Interviewer: What chemical problem does this site pose for a binder?

Designer: It mixes exposed hydrophobic and aromatic side chains with serines, basic residues and strand backbone available for hydrogen bonding. A binder has to cover the greasy parts while satisfying their polar neighbours. The target is an FHA domain-containing protein from Cystobacterineae, and the binder is a nanobody.

Interviewer: The target sequence is: MLTLQIEDTRTGLVENRTLGDWLEHVSAGVSIGSAEDCTVRLVAQGIASHHARYYGLSNHRFLDVLDEDAEVHFLTQSVRRGVSKRVDYLPFTIGPYTLRFGEK

The starting nanobody is: QVQLQESGGGLVQAGGSLRLSCAASGSTPNIWITGWYRQAPGKQRELVAAIDSGGKLEYANSVKGRFTISRDNAANTVYLQMNSLKPEDTAVYYCNVLKSITEDEFYNYWGQGTQVTVSS

Backbone model:
């Protein structure tokens, strides 16, 4: 079961979601962005319509940035379009939100 | 840069077989994982099968027992043998490569896709 914790860093409020069968979601990829067709819809300043995609392969989980002007903060790094970043279950930040995937 | 060329797609009757090939060229050292994805009309692109540099295999549940991924390292080519094809296997099939830059960063390369159509 794929899980997602979302913290709004402006307020400290935390939302926990269960995204369903992790095998299907991780294989197809979880889209993150402000567009209504994103699996995880987040609307705020600095979030692109299709901002990022979280997906799995083997025992690893990756994050791709989808928009040319978008970035994701992971640990001390800025991640931009052009690489797949192995994030696994560590937190990363898009706009004012910190996201952390997990599985049960 | 890695260039990926898929071949082997086409039209086949249900129950039939196809063999897809993905030939990699260019700067091919440090390819870590090669995979096949597919995208049917109106659906998200999904993983079908993958093989890593150590030979570890991964398959989507929907294709287990019917599809086999294999690799020819000398030819820099990965194959997808598709048996017992069903109409629901109809999709554009894409080859994908993750090439290591660092321990946790990868270049992600995609082929142009090859159409597979399975008629009833």
């Amino acid at each position: 079961m794929l899980t997602l914790q979302i913290e709004d860093t402006r307020t400290g409020l935390v939302e926990n979601r269960t995204l369903g069968d992790w095998l299907e979601h991780v294989s197809a990829g979880v889209s993150i962005g402000s567009a209504e067709d994103c699996t995880v819809r987040l609307v705020a300043q600095g979030i692109a319509s299709h901002h990022a995609r979280y997906y799995g392969l083997s025992n690893h989980r990756f994050l791709d940035v989808l928009d040319e002007d978008a970035e994701v903060h992971f640990l001390t790094q800025s991640v931009r379009r052009g690489v797949s970043k192995r994030v696994d279950y560590l937190p990363f930040t898009i706009g004012p939100y910190t996201l952390r995937f997990g599985e049960k | 840069q890695v260039q990926l060329q898929e071949s082997g797609g086409g039209l086949v009757q249900a129950g039939g077989s196809l063999r897809l090939s993905c030939a990699a060229s260019g700067s091919t050292p440090n390819i870590w994982i090669t995979g096949w994805y597919r995208q049917a009309p109106g659906k998200q692109r999904e993983l079908v099968a993958a093989i890593d540099s150590g030979g570890k295999l991964e398959y989507a549940n929907s294709v287990k027992g019917r599809f086999t991924i294999s690799r020819d390292n000398a030819a820099n080519t990965v194959y997808l043998q598709m048996n017992s094809l069903k109409p629901e296997d109809t999709a554009v099939y894409y080859c994908n490569v993750l090439k290591s830059i660092t321990e946790d960063e990868f270049y992600n390369y995609w082929g142009q896709g090859t159409q597979v159509t399975v008629s009833s």

How do they meet?

Designer: The structures, and whether each edit helps or harms binding, are computed predictions that no measurement confirms. Numbering runs sequentially along each chain, without an antibody scheme. The binder's CDR1 and CDR2 cover target L57, S58, H60 and F62, its framework touches target S27 and A28, and CDR3 runs alongside target V83 to R86. Each trial edits the best design so far, the template, and is compared with it.

Interviewer: The first trial is N108→D, in CDR3. What happens?

Designer: It is far inferior by the score. Binder N108 hydrogen-bonds to target S84, whereas the aspartate version has no reliably predicted binding arrangement. Aspartate keeps the shape but adds a charge and cannot donate a hydrogen bond, and either difference could be responsible.

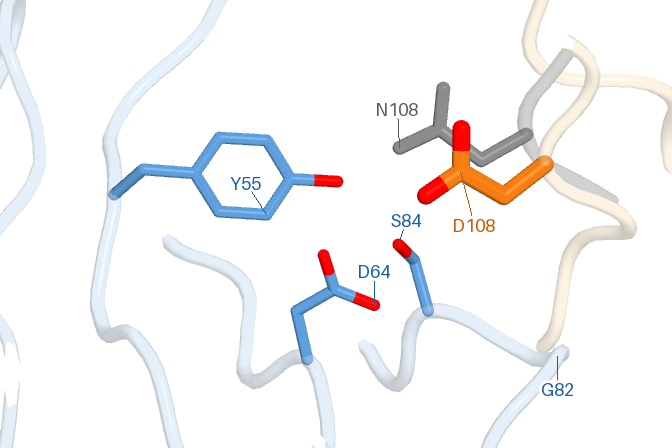
N108→D near target Y55, D64 and S84, with the old side chain gray, the new one orange and target residues blue. In every panel, a dashed line is a polar contact in that particular model; the description keeps to bonds found in a majority of the models.

Interviewer: What about I33→V in CDR1 together with F106→L in CDR3?

Designer: The pair is inferior by a wide margin. In the template, I33 rests against target L57, while F106 lies on target F62 and pairs its backbone with target S84. The edited nanobody cannot be placed with confidence. Both edits shrink hydrophobic side chains, but this trial cannot separate their effects.

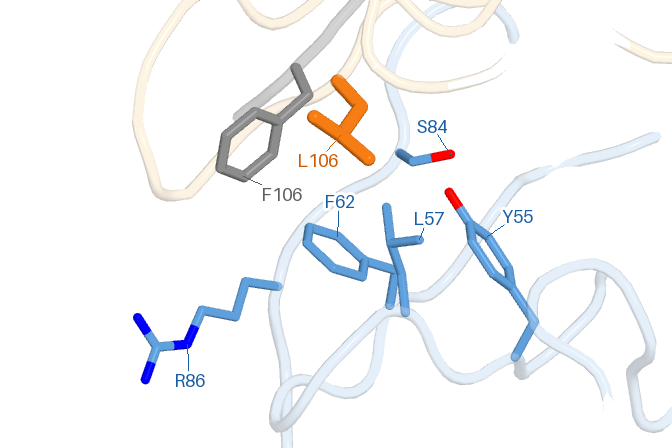
F106→L, with target L57, F62, S84 and R86.

Interviewer: How does Y107→K, also in CDR3, fare?

Designer: By the score, it is about level with the template, so tyrosine stays. The ring's contact with target V83 gives way to a hydrogen bond from lysine to the backbone of target G82, and binder K56 gains one to target N59. These exchanges may roughly cancel.

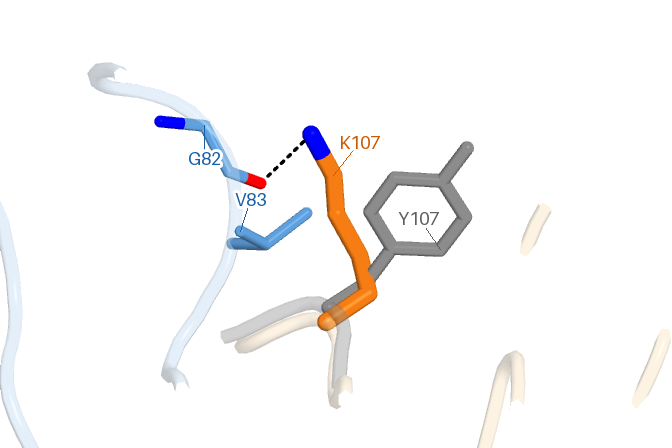
Y107→K beside target G82 and V83.

Interviewer: And E58→F in CDR2, combined with D104→S in CDR3?

Designer: That combination is inferior. Phenylalanine still touches target S58 but loses glutamate's hydrogen bond to that residue's backbone and its contact with target L57. Serine keeps the backbone pairing with target R86 but gives up the salt bridge and packing with target K85. Binder E103 also loses its bond to R86. Either edit could account for the decline.

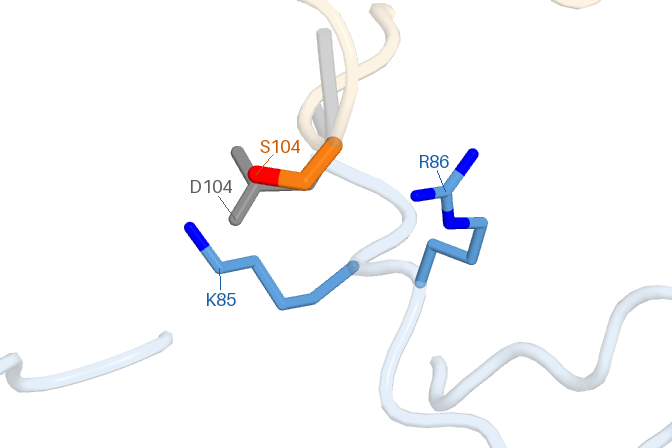
D104→S next to target K85 and R86.

Interviewer: What does E105→N do in CDR3?

Designer: The score rates it inferior. Binder E105 lies against target K85 and forms a salt bridge with it. Asparagine is shorter and neutral, so losing that pairing is a plausible cause, although there is no dependable model of the new complex.

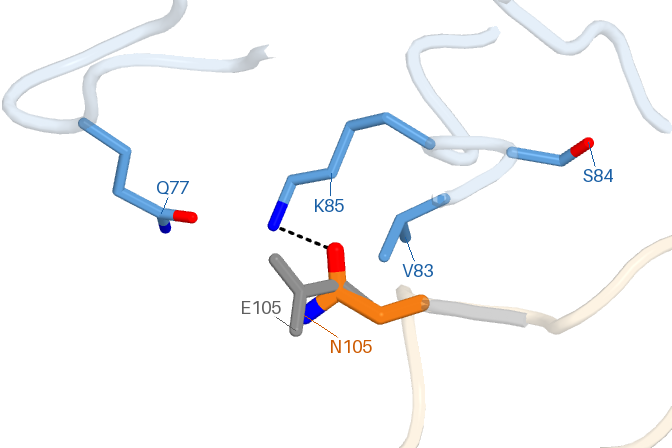
E105→N among target Q77, V83 and K85.

Interviewer: Back at binder position 108, how does N108→H compare?

Designer: It is superior by the score and becomes the template. Where asparagine bonds to target S84, histidine hydrogen-bonds to target Y55. The ring may carry a polar group further across the strand surface without adding negative charge. Elsewhere, binder K56 gains a bond to target N59, and binder F106 and Y107 pick up contacts with target R86 and G82, respectively.

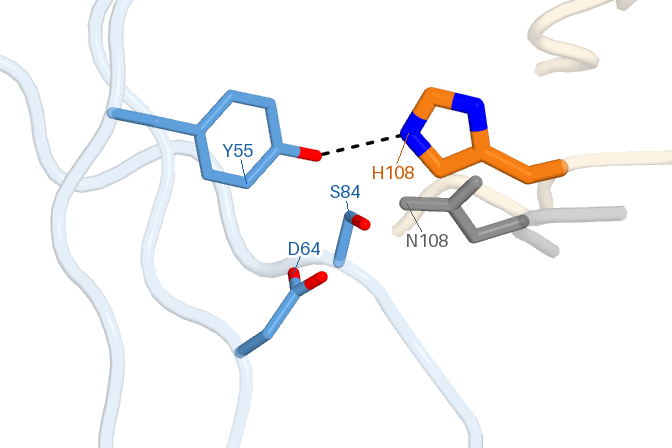
N108→H, with target Y55, D64 and S84.

Interviewer: What comes of E58→K in CDR2?

Designer: A design far inferior to the template. Binder E58 hydrogen-bonds to the backbone of target S58, and with lysine no convincing complex emerges. Lysine reverses the charge and cannot accept a hydrogen bond, which suggests that an acceptor matters here.

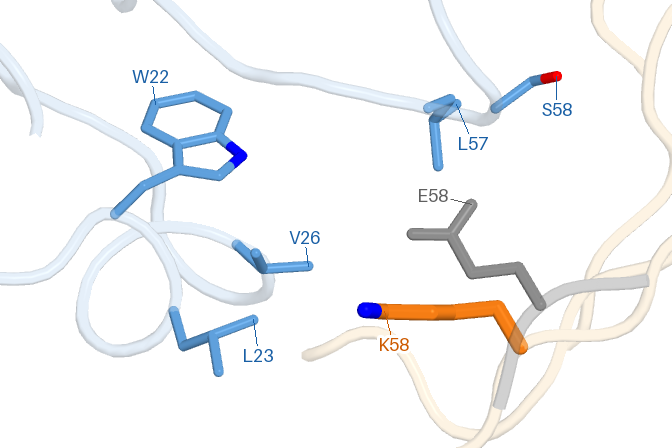
E58→K near target V26, L57 and S58.

Interviewer: And L98→H, near the start of CDR3?

Designer: It comes out inferior by the score. Leucine touches target F62. Histidine keeps that contact, reaches target L57 and Y55, and hydrogen-bonds to Y55, but binder D52 loses a bond to target S58 and the CDR3 contacts around target V83 shift. Burying a polar ring in this greasy patch may cost more than the added contacts repay.

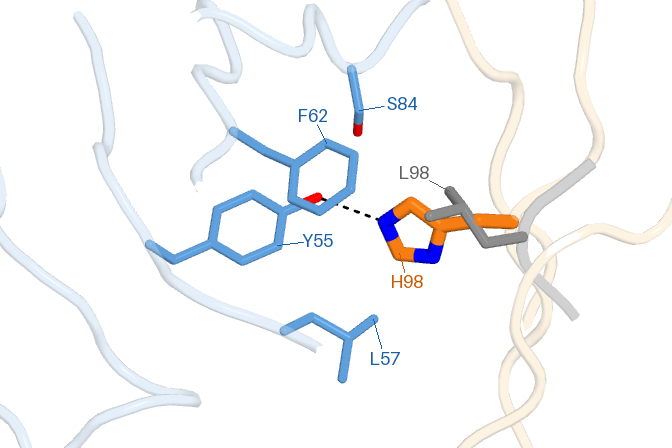
L98→H against target Y55, L57 and F62.

Interviewer: How does the trial with E105→L turn out?

Designer: Leucine is inferior to glutamate there. It still leans on target K85, but the salt bridge disappears, as does its contact with target V83, which binder Y107 now touches. Together with the asparagine result, this suggests that the negative charge is useful.

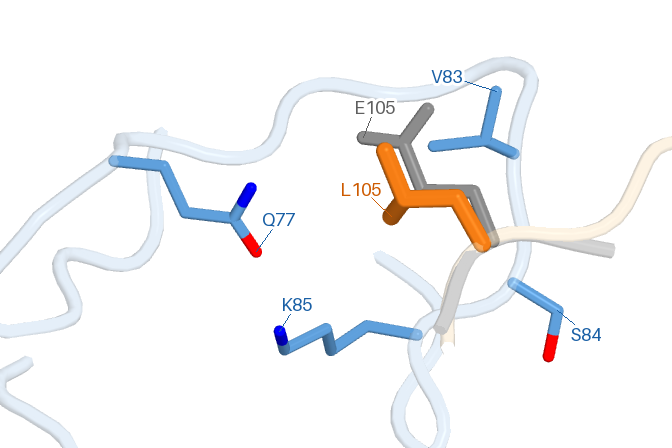
E105→L alongside target V83, S84 and K85.

Interviewer: Suppose I33→V is paired with F106→Y?

Designer: The score finds this pair superior, and both edits join H108 in the template. Valine retains the contact with target L57. Tyrosine, like phenylalanine, lies against target F62 and R86 and pairs its backbone with target S84. Binder D52 gains packing with target S58, while binder W32, K56 and E103 lose contacts with target F62, N59 and R86, respectively. The contacts do not explain the gain, and neither edit can be credited alone.

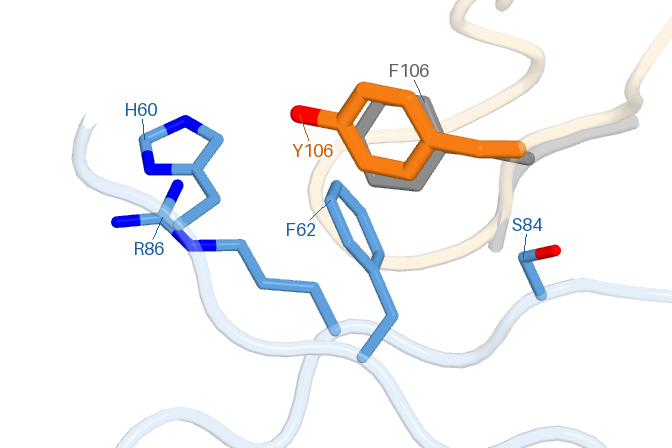
F106→Y, with target H60, F62, S84 and R86.

Interviewer: What is the result of L98→K?

Designer: It is greatly inferior by the score. Lysine leaves target F62 for target Y55 and L57, hydrogen-bonding to Y55. Among other shifts, binder D52 lets go of target S58, and binder D104 gains a salt bridge to target R86 but loses packing with target K85. As with histidine, a polar group seems poorly suited to this spot, and a full charge perhaps more so.

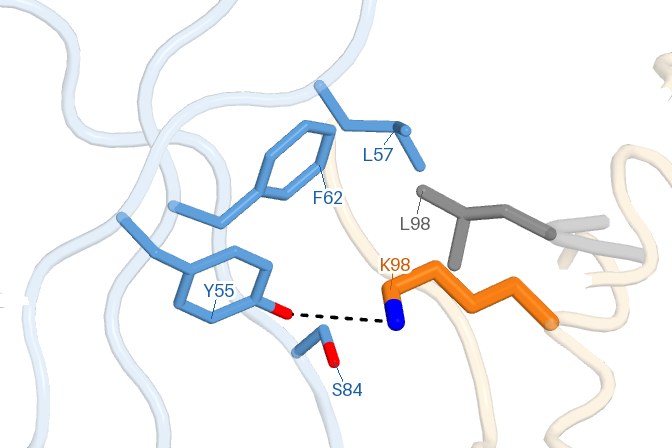
L98→K amid target Y55, L57 and F62.

Interviewer: And E105→D together with H108→N?

Designer: Far inferior as a pair. Aspartate preserves the salt bridge with target K85 and touches target V83, but neighbouring binder D104 loses its own hold on K85. Asparagine trades the bond to target Y55 for one to target S84. Undoing the earlier histidine gain probably contributes, so the effect of the shorter acid alone is unknown.

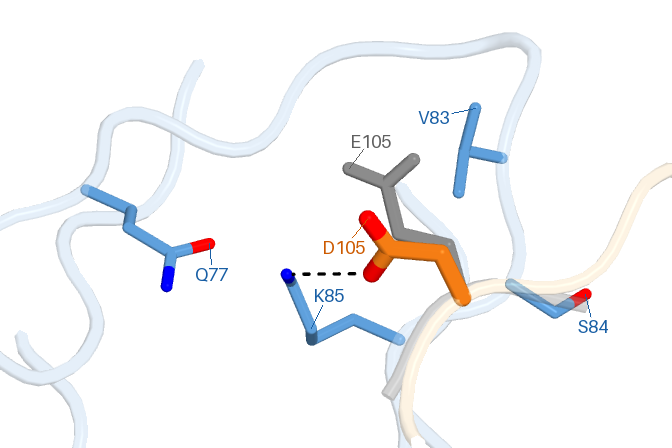
E105→D near target Q77, V83 and K85.

Interviewer: Where does Y106→Q land?

Designer: The score places it as far inferior. Binder Y106 spans target F62 and R86 while its backbone bonds to target S84, and the glutamine variant yields no trustworthy arrangement. Glutamine could make the same backbone bond, so the missing ring is the likelier problem. That also fits the earlier paired trial with leucine here.

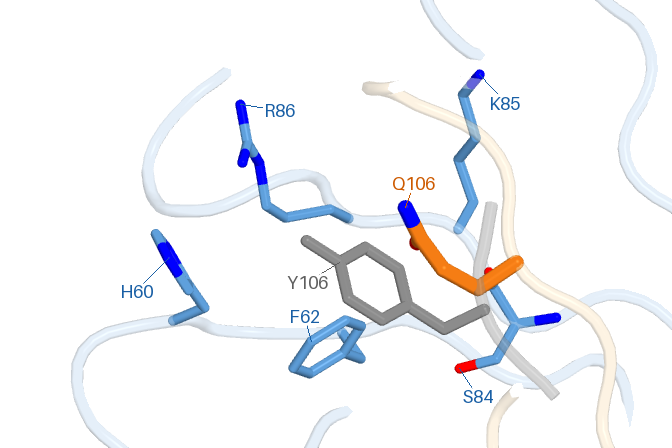
Y106→Q beside target F62, S84 and R86.

Interviewer: In CDR1, what about W32→Y?

Designer: Tyrosine is superior by the score and is carried forward. Tryptophan touches target S58 and H60. Tyrosine keeps both, adds target F62, and hydrogen-bonds to S58 and the backbone of target N59, while binder K56 regains its bond to N59. A smaller ring with a hydroxyl appears to suit this boundary between aromatic surface and polar loop.

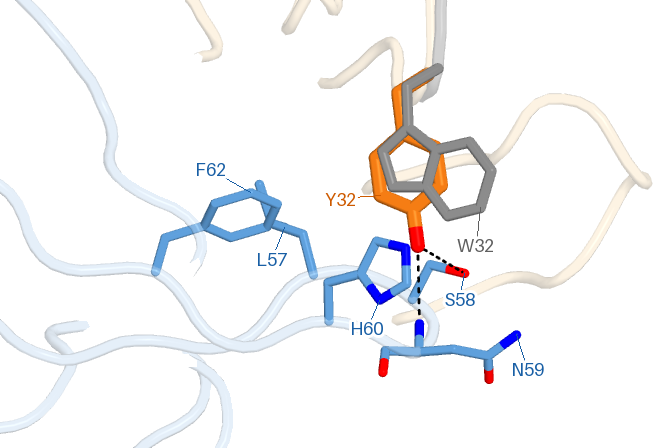
W32→Y, with target S58, N59, H60 and F62.

Interviewer: What happens with Y32→W and H108→N together?

Designer: The result is inferior by a large margin. Tryptophan covers target L57, S58, H60 and F62 but makes none of tyrosine's hydrogen bonds. Binder H108, which in this template bonds to both target Y55 and S84, gives way to an asparagine that reaches only S84. Each edit reverses an earlier gain, so both probably contribute.

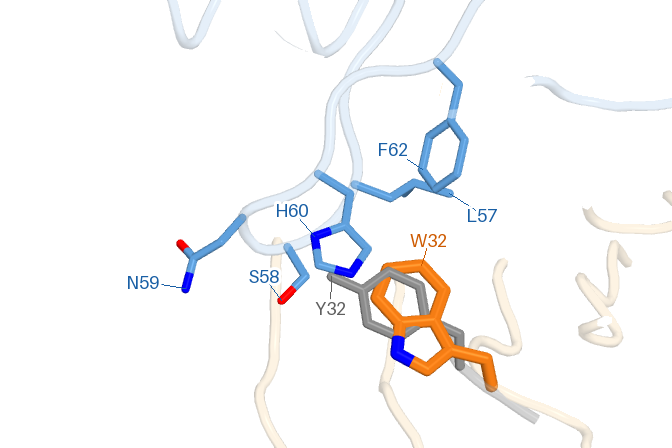
Y32→W among target L57, S58, N59, H60 and F62.

Interviewer: And K56→Q in CDR2?

Designer: It is essentially tied by the score, and the template keeps lysine. The hydrogen bond to target N59 disappears, leaving glutamine only grazing target S58 and N59. That bond seems to add little, perhaps because water competes for it.

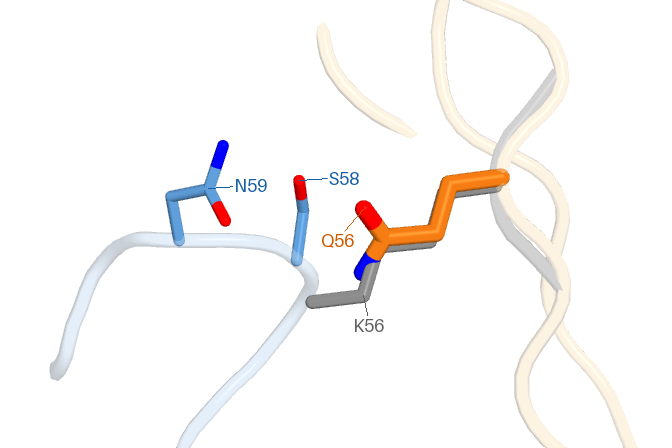
K56→Q next to target S58 and N59.

Interviewer: Which design is best overall?

Designer: The one carrying W32→Y, I33→V, F106→Y and N108→H. It is far superior to the start by the score, and its interface is predicted with confidence. Its sequence is: QVQLQESGGGLVQAGGSLRLSCAASGSTPNIYVTGWYRQAPGKQRELVAAIDSGGKLEYANSVKGRFTISRDNAANTVYLQMNSLKPEDTAVYYCNVLKSITEDEYYHYWGQGTQVTVSS

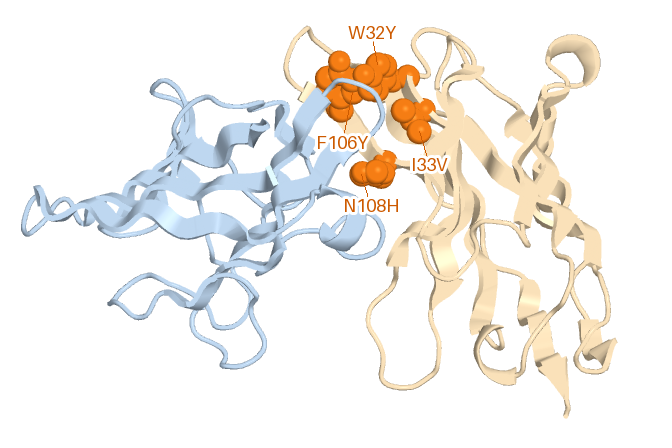
The whole final complex, with the target pale blue, the binder pale orange and side chains that differ from the start as orange spheres.

Interviewer: So what does this target want from a binder?

Designer: The predictions favor a hydrophobic centre bordered by well-placed polar groups. On the binder, that means leucine at 98 and an aromatic ring at 106 against target F62, with an aliphatic residue at 33 on target L57. Around them, they favor tyrosine at 32 for the target's S58 and N59, and histidine at 108 for its Y55 and S84. Binder E58 bonds to the target backbone, and acids at 104 and 105 face target K85, with clearer evidence for 105. Backbone pairing through binder 47, 104 and 106 completes the interface, while 56 and 107 tolerate the substitutions tried.

The predictions argue against polar or charged side chains at binder 98, losing the ring at 106, neutralizing 105, lysine at 58 and aspartate at 108. An added hydrogen bond does not ensure better predicted binding, particularly when it puts a polar group into the hydrophobic centre.